# Fitting an antibody to a surface of leucines and arginines

How does a binder cover a surface that is both oily and charged? Our site on a MerR HTH family regulatory protein mixes leucine, valine and proline with arginine, and burying a charge means replacing the water around it. We approach it with an antibody Fv. All structures and binding outcomes here come from computation, and none from measurement.

The target: MGLEGKAGEVAGPDARLVPTGLAALAAGVSAATIRKWASRGKIKRFGTPRRALYDLNELMLLIDDEGASR

The starting Fv: VH: QITLKESGPTLVKPTQTLTLTCTFSGFSLSTDDVAVSWIRQPPGKALEWLASIYYFGLVPNNPSLKSRLTVTKDTSKNQVVLTMTNMDPVDTATYYCARENLYPTPDDDSMIWGQGTLVTVSS VL: DIQMTQSPSSLSTSVGDRVTITCRASQDVYNQLAWYQQKPGKAPKLLIYAADKLGSGVASRFSGSGSGTDFTFTISSLQPEDVATYFCQQEESFPYTFGQGTKLEIK

Backbone model:
């Protein structure tokens, strides 16, 4: 049973959903940056409209790509 | 029904290490999307968040205390353990453990607290 | 760290009155704010989460509003059992931080 995302997306069974603050800490960025990445579609926003959750696995993949960016 | 209970010494001397155990039931810290947090409240003062441990093992700590704190879990025993080194009289407080629900609903609150345990640090 | 400042620090009013308590965050916390009730010798009890959502089993006389940095907690008609300390907590950024509390008493 997966968790639903903001746009109806369902988190995979291996998702590690965390609130904005922990997502920011894990990614080494500000909470504002996490929210900006989500609004730009770089990461998926999960949870409810009133409470955002982010997948740590997805975040780590994004950080790896950004480190190798063109 | 979710319950949490703090146990450990109620009196420690300055410089000693405090070890508190949170024993819980009604949720799984291995399969549920939850965290267990440690929060303290000095007598008559504001609450202070100490650390949280997530179901997948990550442990964010309060930066002001991070060198003194260790938080571990034993999911087979439904326990979380806080270890805090070099205790001082200013650390006298009621210590709470609490379960954070990462996906709260009207029927399952975002936070459920244990009863707390008072720890006094004095010579 | 995000500082949470509550006002007033204490309040004494009559049964049936409307009670308003405010909480100001030093930085944008969006809607990531909770309100708690704490009675002497007891653990905090969640009343409001996500700025305006009622906790489980919480009476409808309690409400919350606001976003960003300025938040309000309201009891529409004070009851005798509402005598307690009330405080806010932000959940936007670690470390999670709490307001210093508002002690509510009945005249």
């Amino acid at each position: 049973m997966g968790l639903e995302g903001k746009a109806g997306e369902v988190a995979g069974p291996d998702a590690r959903l965390v609130p904005t603050g922990l997502a920011a800490l894990a990614a080494g960025v500000s909470a504002a940056t996490i929210r900006k990445w989500a609004s730009r579609g770089k990461i998926k926003r999960f949870g409810t409209p009133r409470r955002a959750l982010y997948d740590l696995n997805e975040l780590m993949l994004l950080i790896d790509d950004e480190g190798a960016s063109r | 029904q979710i319950t949490l209970k703090e146990s450990g010494p109620t009196l420690v001397k300055p410089t000693q290490t405090l070890t508190l155990t949170c024993t819980f039931s009604g949720f799984s810290l291995s399969t549920d999307d939850v965290a267990v947090s440690w929060i303290r409240q000095p007598p008559g003062k504001a609450l202070e968040w100490l650390a949280s441990i997530y179901y997948f093992g990550l442990v964010p700590n309060n930066p002001s205390l991070k060198s003194r704190l260790t938080v571990t879990k034993d999911t087979s025993k439904n326990q979380v353990v806080l270890t805090m080194t070099n205790m001082d009289p200013v650390d006298t407080a009621t210590y709470y453990c609490a379960r954070e629900n990462l996906y709260p609903t009207p029927d399952d609150d975002s936070m459920i607290w244990g009863q707390g345990t008072l720890v006094t640090v004095s010579s | 760290d995000i500082q949470m400042t509550q006002s007033p620090s204490s309040l004494s009013t009559s049964v049936g009155d409307r009670v308003t308590i405010t909480c100001r965050a030093s930085q944008d916390v969006y809607n990531q704010l909770a309100w708690y009730q704490q009675k002497p010798g007891k653990a905090p009890k969640l009343l409001i989460y996500a700025a305006d959502k009622l906790g489980s089993g919480v009476a409808s006389r309690f409400s919350g509003s606001g976003s960003g940095t300025d938040f309000t907690f309201t009891i529409s008609s004070l009851q005798p059992e509402d005598v307690a300390t009330y405080f806010c907590q932000q959940e936007e950024s670690f470390p999670y931080t709490f307001g210093q509390g508002t002690k509510l008493e009945i005249k």

H: and L: mark the binder's heavy and light chains, and residues without a prefix belong to the target. Numbering runs sequentially along each chain. Every variant is built from and compared with the template, the best design so far, which is initially the starting Fv.

## The heavy-chain loops and their light-chain neighbours

Variant 1 combines H:p.Phe56Leu, H:p.Glu100Arg and L:p.Ala51Val. In the template, H:Phe56 of CDR-H2 rests against Arg16, Val18 and Leu56, H:Glu100 of CDR-H3 forms a salt bridge with Arg51, and L:Ala51 has no regular partner. The result is a large predicted loss. The binder cannot be placed reliably, so its new contacts are unknown. Charge reversal beside Arg51 is a plausible cause, as is losing the aromatic ring.

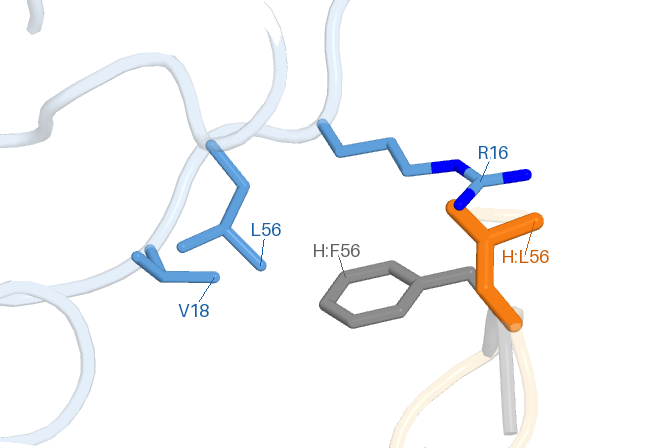
H:p.Phe56Leu is overlaid on the template's pose, with the old side chain gray, the new one orange, and target residues Arg16, Val18 and Leu56 blue. Here and below, any dashes link polar atoms that lie close in one sampled model; a bond that most other predictions lack is treated as absent in the text.

Variant 2 enlarges that same ring with H:p.Phe56Trp and adds L:p.Ala50Asp, where the alanine grazes Arg50. It underperforms in silico, and its binding geometry is uncertain. Tryptophan may be too bulky for the patch, or aspartate may fit poorly despite the nearby positive charge.

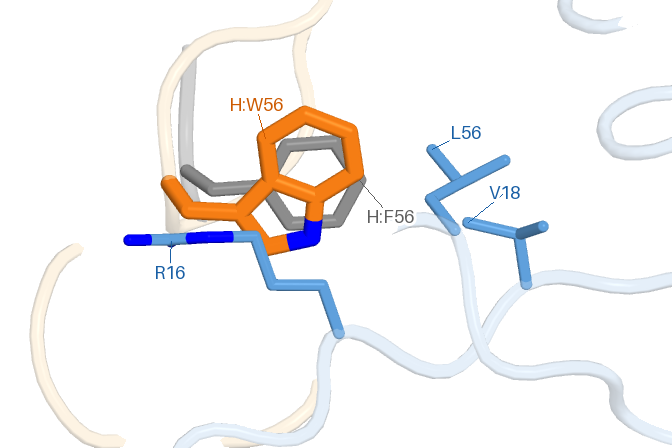
H:p.Phe56Trp is shown with Arg16, Val18 and Leu56.

Variant 3 carries H:p.Leu102Asp, H:p.Tyr103Phe and L:p.Glu92Lys. The original CDR-H3 residues touch Pro19 and Leu53, respectively. In CDR-L3, L:Glu92 pairs with Arg35, lies against Ala31 and shares a backbone hydrogen bond with Gly21. The combination is predicted to be very harmful. No dependable complex emerges, but lysine could repel Arg35, and aspartate would be costly to bury against proline.

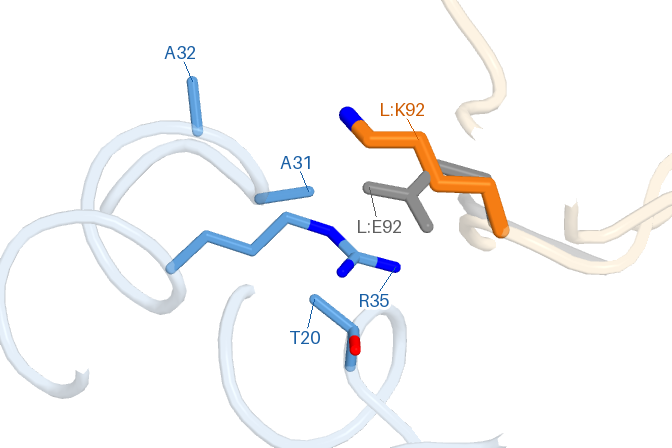
L:p.Glu92Lys is laid onto the template's pose near Thr20, Ala31, Ala32 and Arg35.

Variant 4 pairs H:p.Tyr55Gln with L:p.Glu91Thr. The CDR-H2 tyrosine skims Ala15, Arg16 and Leu17, while the CDR-L3 glutamate makes no lasting contact. Together the substitutions are predicted to be harmless, though without benefit, so the template stays. H:Gln55 hydrogen-bonds to the Leu17 backbone, while L:Glu92 loses its backbone bond to Gly21. These changes may cancel.

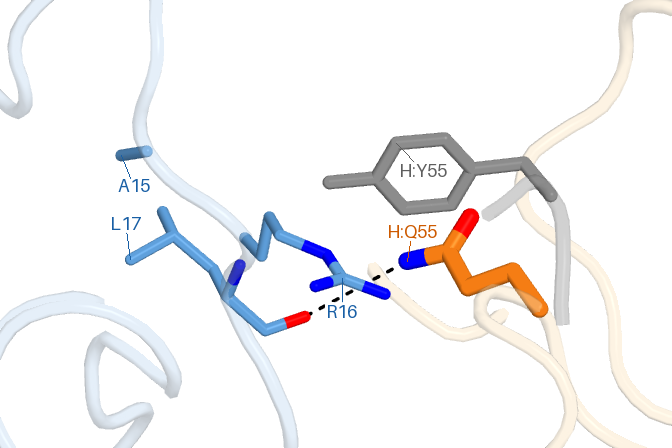
H:p.Tyr55Gln appears beside Ala15, Arg16 and Leu17.

Variant 5 makes H:p.Phe56Glu and H:p.Pro60Trp, replacing the ring over Val18 and Leu56 and a CDR-H2 proline that touches Leu22. We expect sharply reduced affinity, and the contacts are unresolved. Even with Arg16 nearby, glutamate probably suits this oily patch poorly, and tryptophan may crowd Leu22.

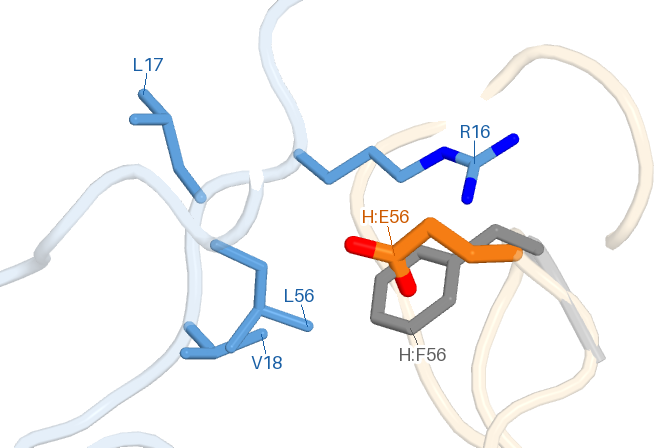
H:p.Phe56Glu is superimposed on the template's pose with Arg16, Leu17, Val18 and Leu56.

Variant 6 alters two tyrosines through H:p.Tyr54Leu and H:p.Tyr103Phe. The first, in CDR-H2, spans Val18, Pro19 and Leu22, and the second meets Leu53. This variant underperforms badly in silico, with no trustworthy placement. Both replacements are nonpolar, which suggests that oiliness is not enough: the flat ring at H:54 or either hydroxyl may matter.

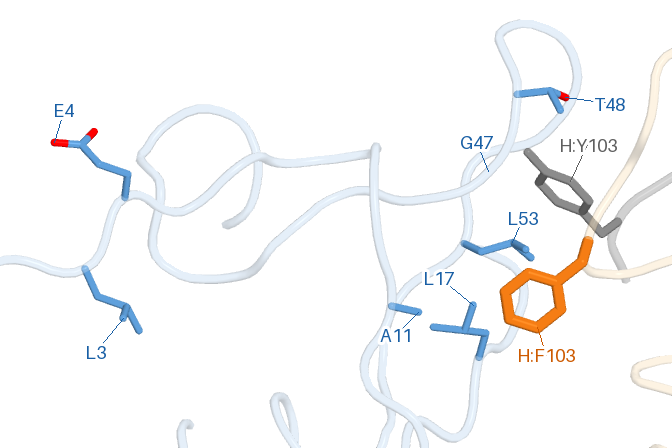
H:p.Tyr103Phe is drawn with target residues including Leu17, Gly47, Thr48 and Leu53.

In variant 7, H:p.Tyr103Glu removes the ring beside Leu53, and L:p.Glu91Leu replaces a glutamate with no consistent partner. A predicted loss follows, and the bound arrangement is unclear. Putting a carboxylate against leucine seems the likelier problem, although the substitutions are not tested separately.

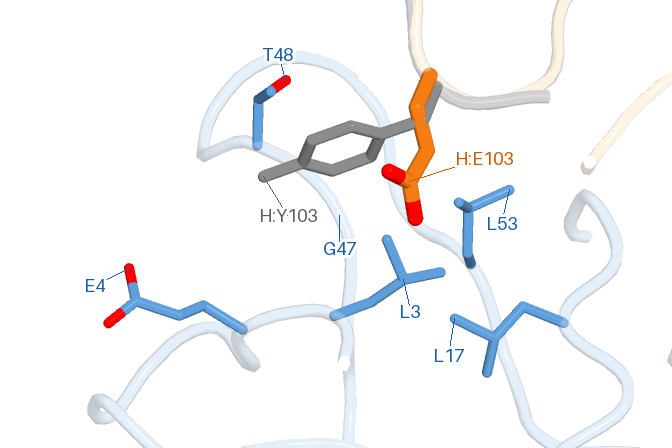
H:p.Tyr103Glu is overlaid on the template's pose near Leu17, Gly47, Thr48 and Leu53.

Variant 8 brings H:p.Leu58Trp and H:p.Pro60Leu to CDR-H2, where both original residues lean on Leu22. The predicted loss is large. Without a reliable structure, we can only suspect that enlarging both neighbours overfills the space around that helix residue.

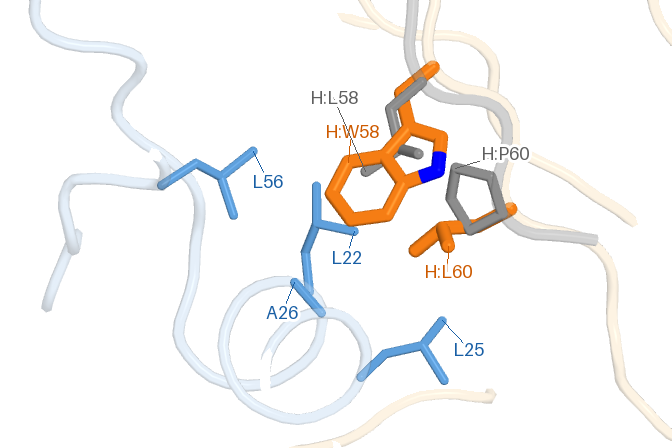
H:p.Leu58Trp and H:p.Pro60Leu appear with Leu22, Leu25, Ala26 and Leu56.

Variant 9 joins H:p.Pro60Arg, L:p.Tyr30Arg and L:p.Ser93Ala. The proline contacts Leu22, the CDR-L1 tyrosine lies along Arg35, and the CDR-L3 serine brushes Gly21 and Ala31. This set is expected to reduce affinity greatly. Its contacts cannot be assigned, but either arginine could be at fault, one facing a leucine and the other a like charge.

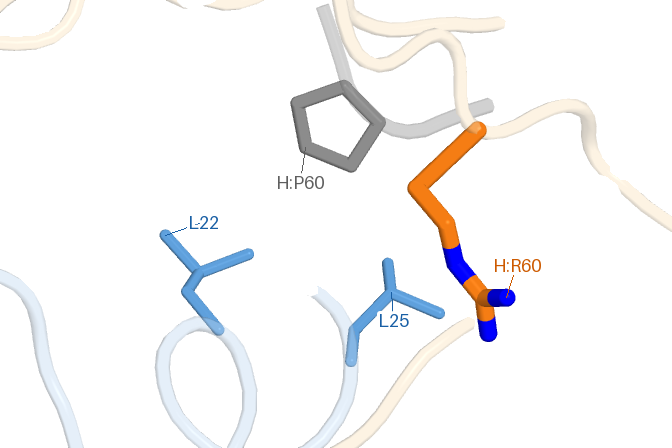
H:p.Pro60Arg is shown beside Leu22 and Leu25.

## The Arg50 backbone and the Pro19 patch

Variant 10 changes CDR-L1 with L:p.Asn31Asp and L:p.Gln32Tyr. Both original residues hydrogen-bond to the backbone of Arg50, and the asparagine also nestles against that residue. The pair is predicted to be harmful, leaving the binder's position in doubt. Amides can donate hydrogen bonds to a backbone; aspartate cannot, and tyrosine may have the wrong reach.

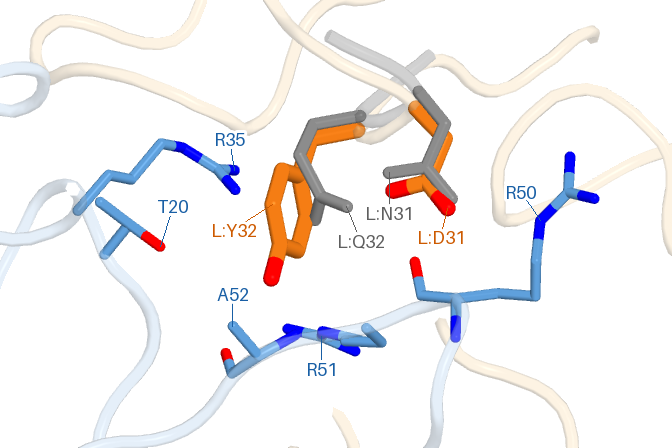
L:p.Asn31Asp and L:p.Gln32Tyr are laid onto the template's pose near Thr20, Arg35, Arg50, Arg51 and Ala52.

Variant 11 shortens the residue against Pro19 with H:p.Leu102Val and a partner of the Arg50 backbone with L:p.Gln32Asp. It underperforms in silico. No clear binding mode appears, but either shorter side chain might fall short of its partner, and aspartate lacks the amide donor.

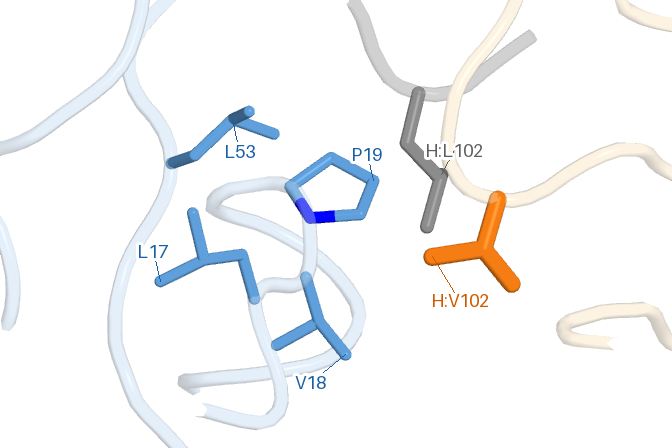
H:p.Leu102Val is drawn with Leu17, Val18, Pro19 and Leu53.

Variant 12 combines H:p.Tyr54Lys, at the ring covering Val18, Pro19 and Leu22, with L:p.Asn31Asp, at an amide bonded to the Arg50 backbone. The outcome is a large predicted loss with unsettled geometry. Both variants lacking H:Tyr54 fare very poorly, which suggests that its ring matters, though neither isolates it.

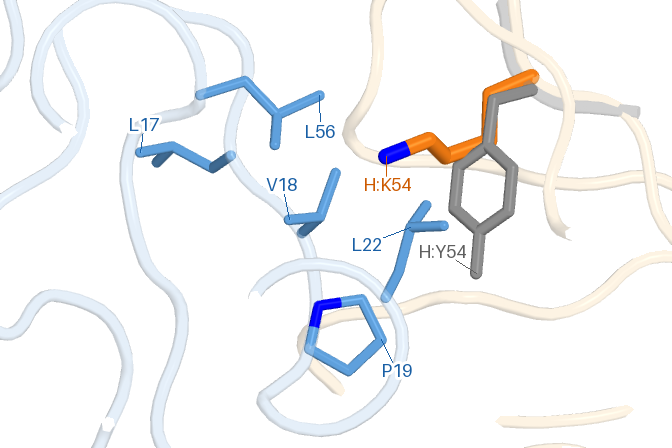
H:p.Tyr54Lys is superimposed on the template's pose with Leu17, Val18, Pro19, Leu22 and Leu56.

## Around Leu22, Leu17 and the arginine loop

Variant 13 introduces H:p.Pro60Val and H:p.Ser110Phe. The proline touches Leu22, while the CDR-H3 serine has no stable contact. The pair is predicted to be helpful, and this variant becomes the template. H:Val60 keeps the Leu22 contact, and H:Phe110 settles against Arg51. Elsewhere, H:Tyr55 gains a hydrogen bond to the Leu17 backbone and H:Leu102 reaches Leu53, while H:Asn101 loses its backbone bond to Arg51. Compact valine may fit where larger residues do not, but the benefit could equally come from laying a ring against arginine.

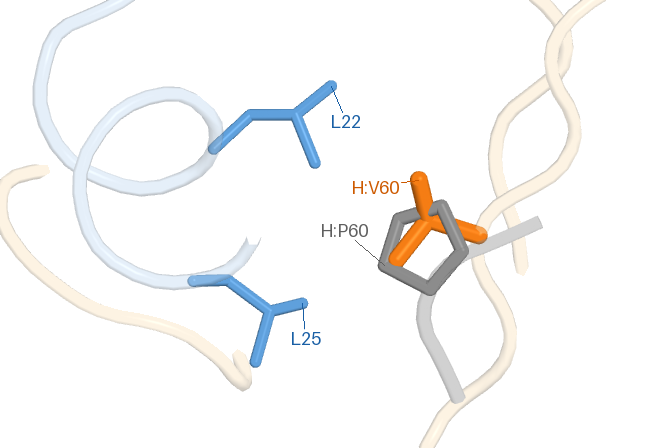
H:p.Pro60Val is shown beside Leu22 and Leu25.

Variant 14 adds H:p.Asp33Ile and L:p.Lys53Ser. The CDR-H1 aspartate has no regular partner, and the CDR-L2 lysine lies against Arg50. These substitutions are expected to enhance affinity, and both enter the template. H:Ile33 meets Met1 and Leu17, while L:Ser53 only grazes Arg50. H:Tyr103 also gains a hydrogen bond to the Gly47 backbone, and H:Pro104 contacts Arg51. Wider nonpolar coverage and less repulsion near Arg50 could each contribute.

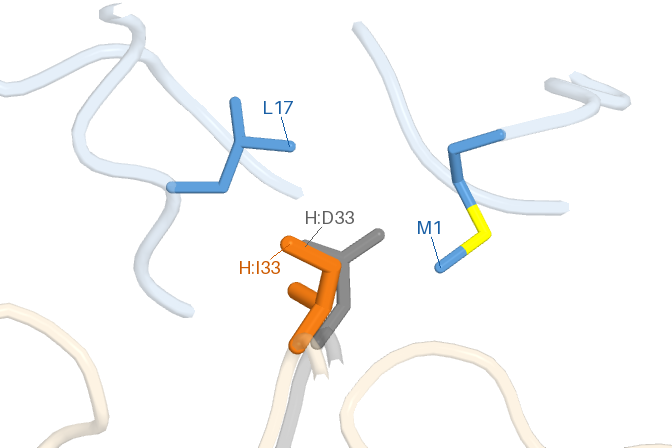
H:p.Asp33Ile appears with Met1 and Leu17.

Variant 15 carries L:p.Asp52Ser, L:p.Glu91Leu and L:p.Ser93Val. In the current template, L:Asp52 of CDR-L2 forms a salt bridge with Arg50, L:Glu91 now forms one with Arg51, and L:Ser93 brushes Gly21. The variant outperforms the template in silico and replaces it. L:Ser52 hydrogen-bonds to Arg50, L:Leu91 bonds to Arg51 through its own backbone, and L:Val93 skims Ala31. L:Gln32 gains contact with Arg51 and L:Glu92 with Thr20, while H:Pro104 leaves Arg51. The contacts alone do not explain why surrendering salt bridges pays; perhaps those bridges scarcely repay the cost of dehydrating their charges.

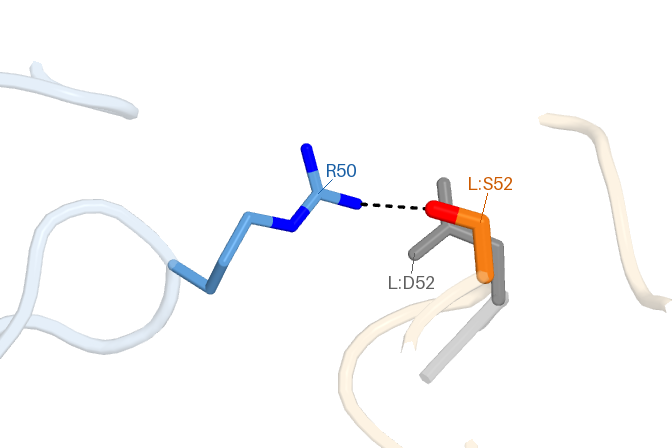
L:p.Asp52Ser is drawn beside Arg50.

Variant 16 combines H:p.Leu58Arg, H:p.Pro104Leu and L:p.Gln32Arg. The leucine rests on Leu22, the proline lightly touches Thr48, and the glutamine hydrogen-bonds to Arg51 and the Arg50 backbone. We see a large predicted loss, and the binder sits differently. H:Arg58 bonds to the backbones of Leu25 and Ala26 and touches Gly28, H:Leu104 finds no steady partner, and L:Arg32 lies against Pro19, close to the positive Arg51. That repulsion and the lost Leu22 contact plausibly outweigh the new bonds.

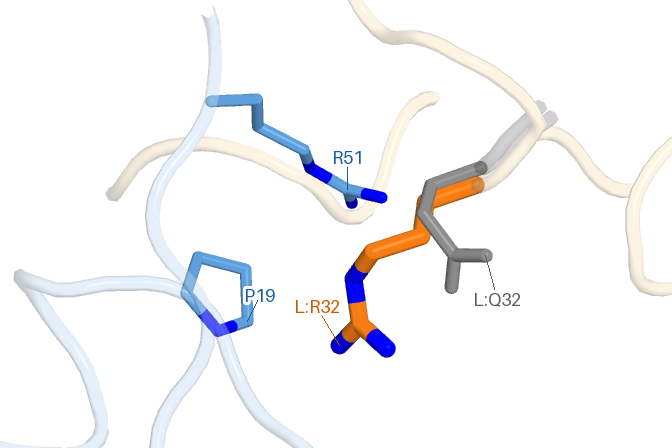
L:p.Gln32Arg is shown with Pro19 and Arg51, with the template laid onto the variant's pose.

## The whole interface

The best design is variant 15, with a confidently modelled interface and a large predicted gain over the start. It carries H:p.Asp33Ile, H:p.Pro60Val, H:p.Ser110Phe, L:p.Asp52Ser, L:p.Lys53Ser, L:p.Glu91Leu and L:p.Ser93Val.

Its sequence: VH: QITLKESGPTLVKPTQTLTLTCTFSGFSLSTDIVAVSWIRQPPGKALEWLASIYYFGLVVNNPSLKSRLTVTKDTSKNQVVLTMTNMDPVDTATYYCARENLYPTPDDDFMIWGQGTLVTVSS VL: DIQMTQSPSSLSTSVGDRVTITCRASQDVYNQLAWYQQKPGKAPKLLIYAASSLGSGVASRFSGSGSGTDFTFTISSLQPEDVATYFCQQLEVFPYTFGQGTKLEIK

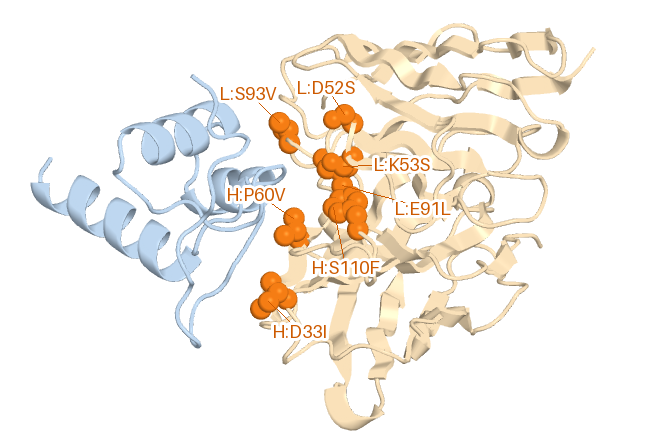
The whole complex shows the target in pale blue and the binder in pale orange, with side chains that differ from the start as orange spheres.

What does this target want? Over its nonpolar surface, the predictions favor aromatic rings at H:54, H:56 and H:103, supported by isoleucine at H:33, leucines at H:58 and H:102, and a compact residue at H:60. For its exposed backbone, they favor hydrogen-bonding partners: tyrosines at H:55 and H:103 and amides at L:31 and L:32.

Around the arginines, they favor selective charge pairing. Arg51 takes H:Glu100 and the ring of H:Phe110, Arg35 takes L:Glu92 and the ring of L:Tyr30, and neutral residues serve at L:52, L:53 and L:91. Because substitutions come in groups, each preference remains an inference. Overall, the predictions favor avoiding charges on the oily patches, extra bulk around Leu22, and positive side chains facing the target's arginines.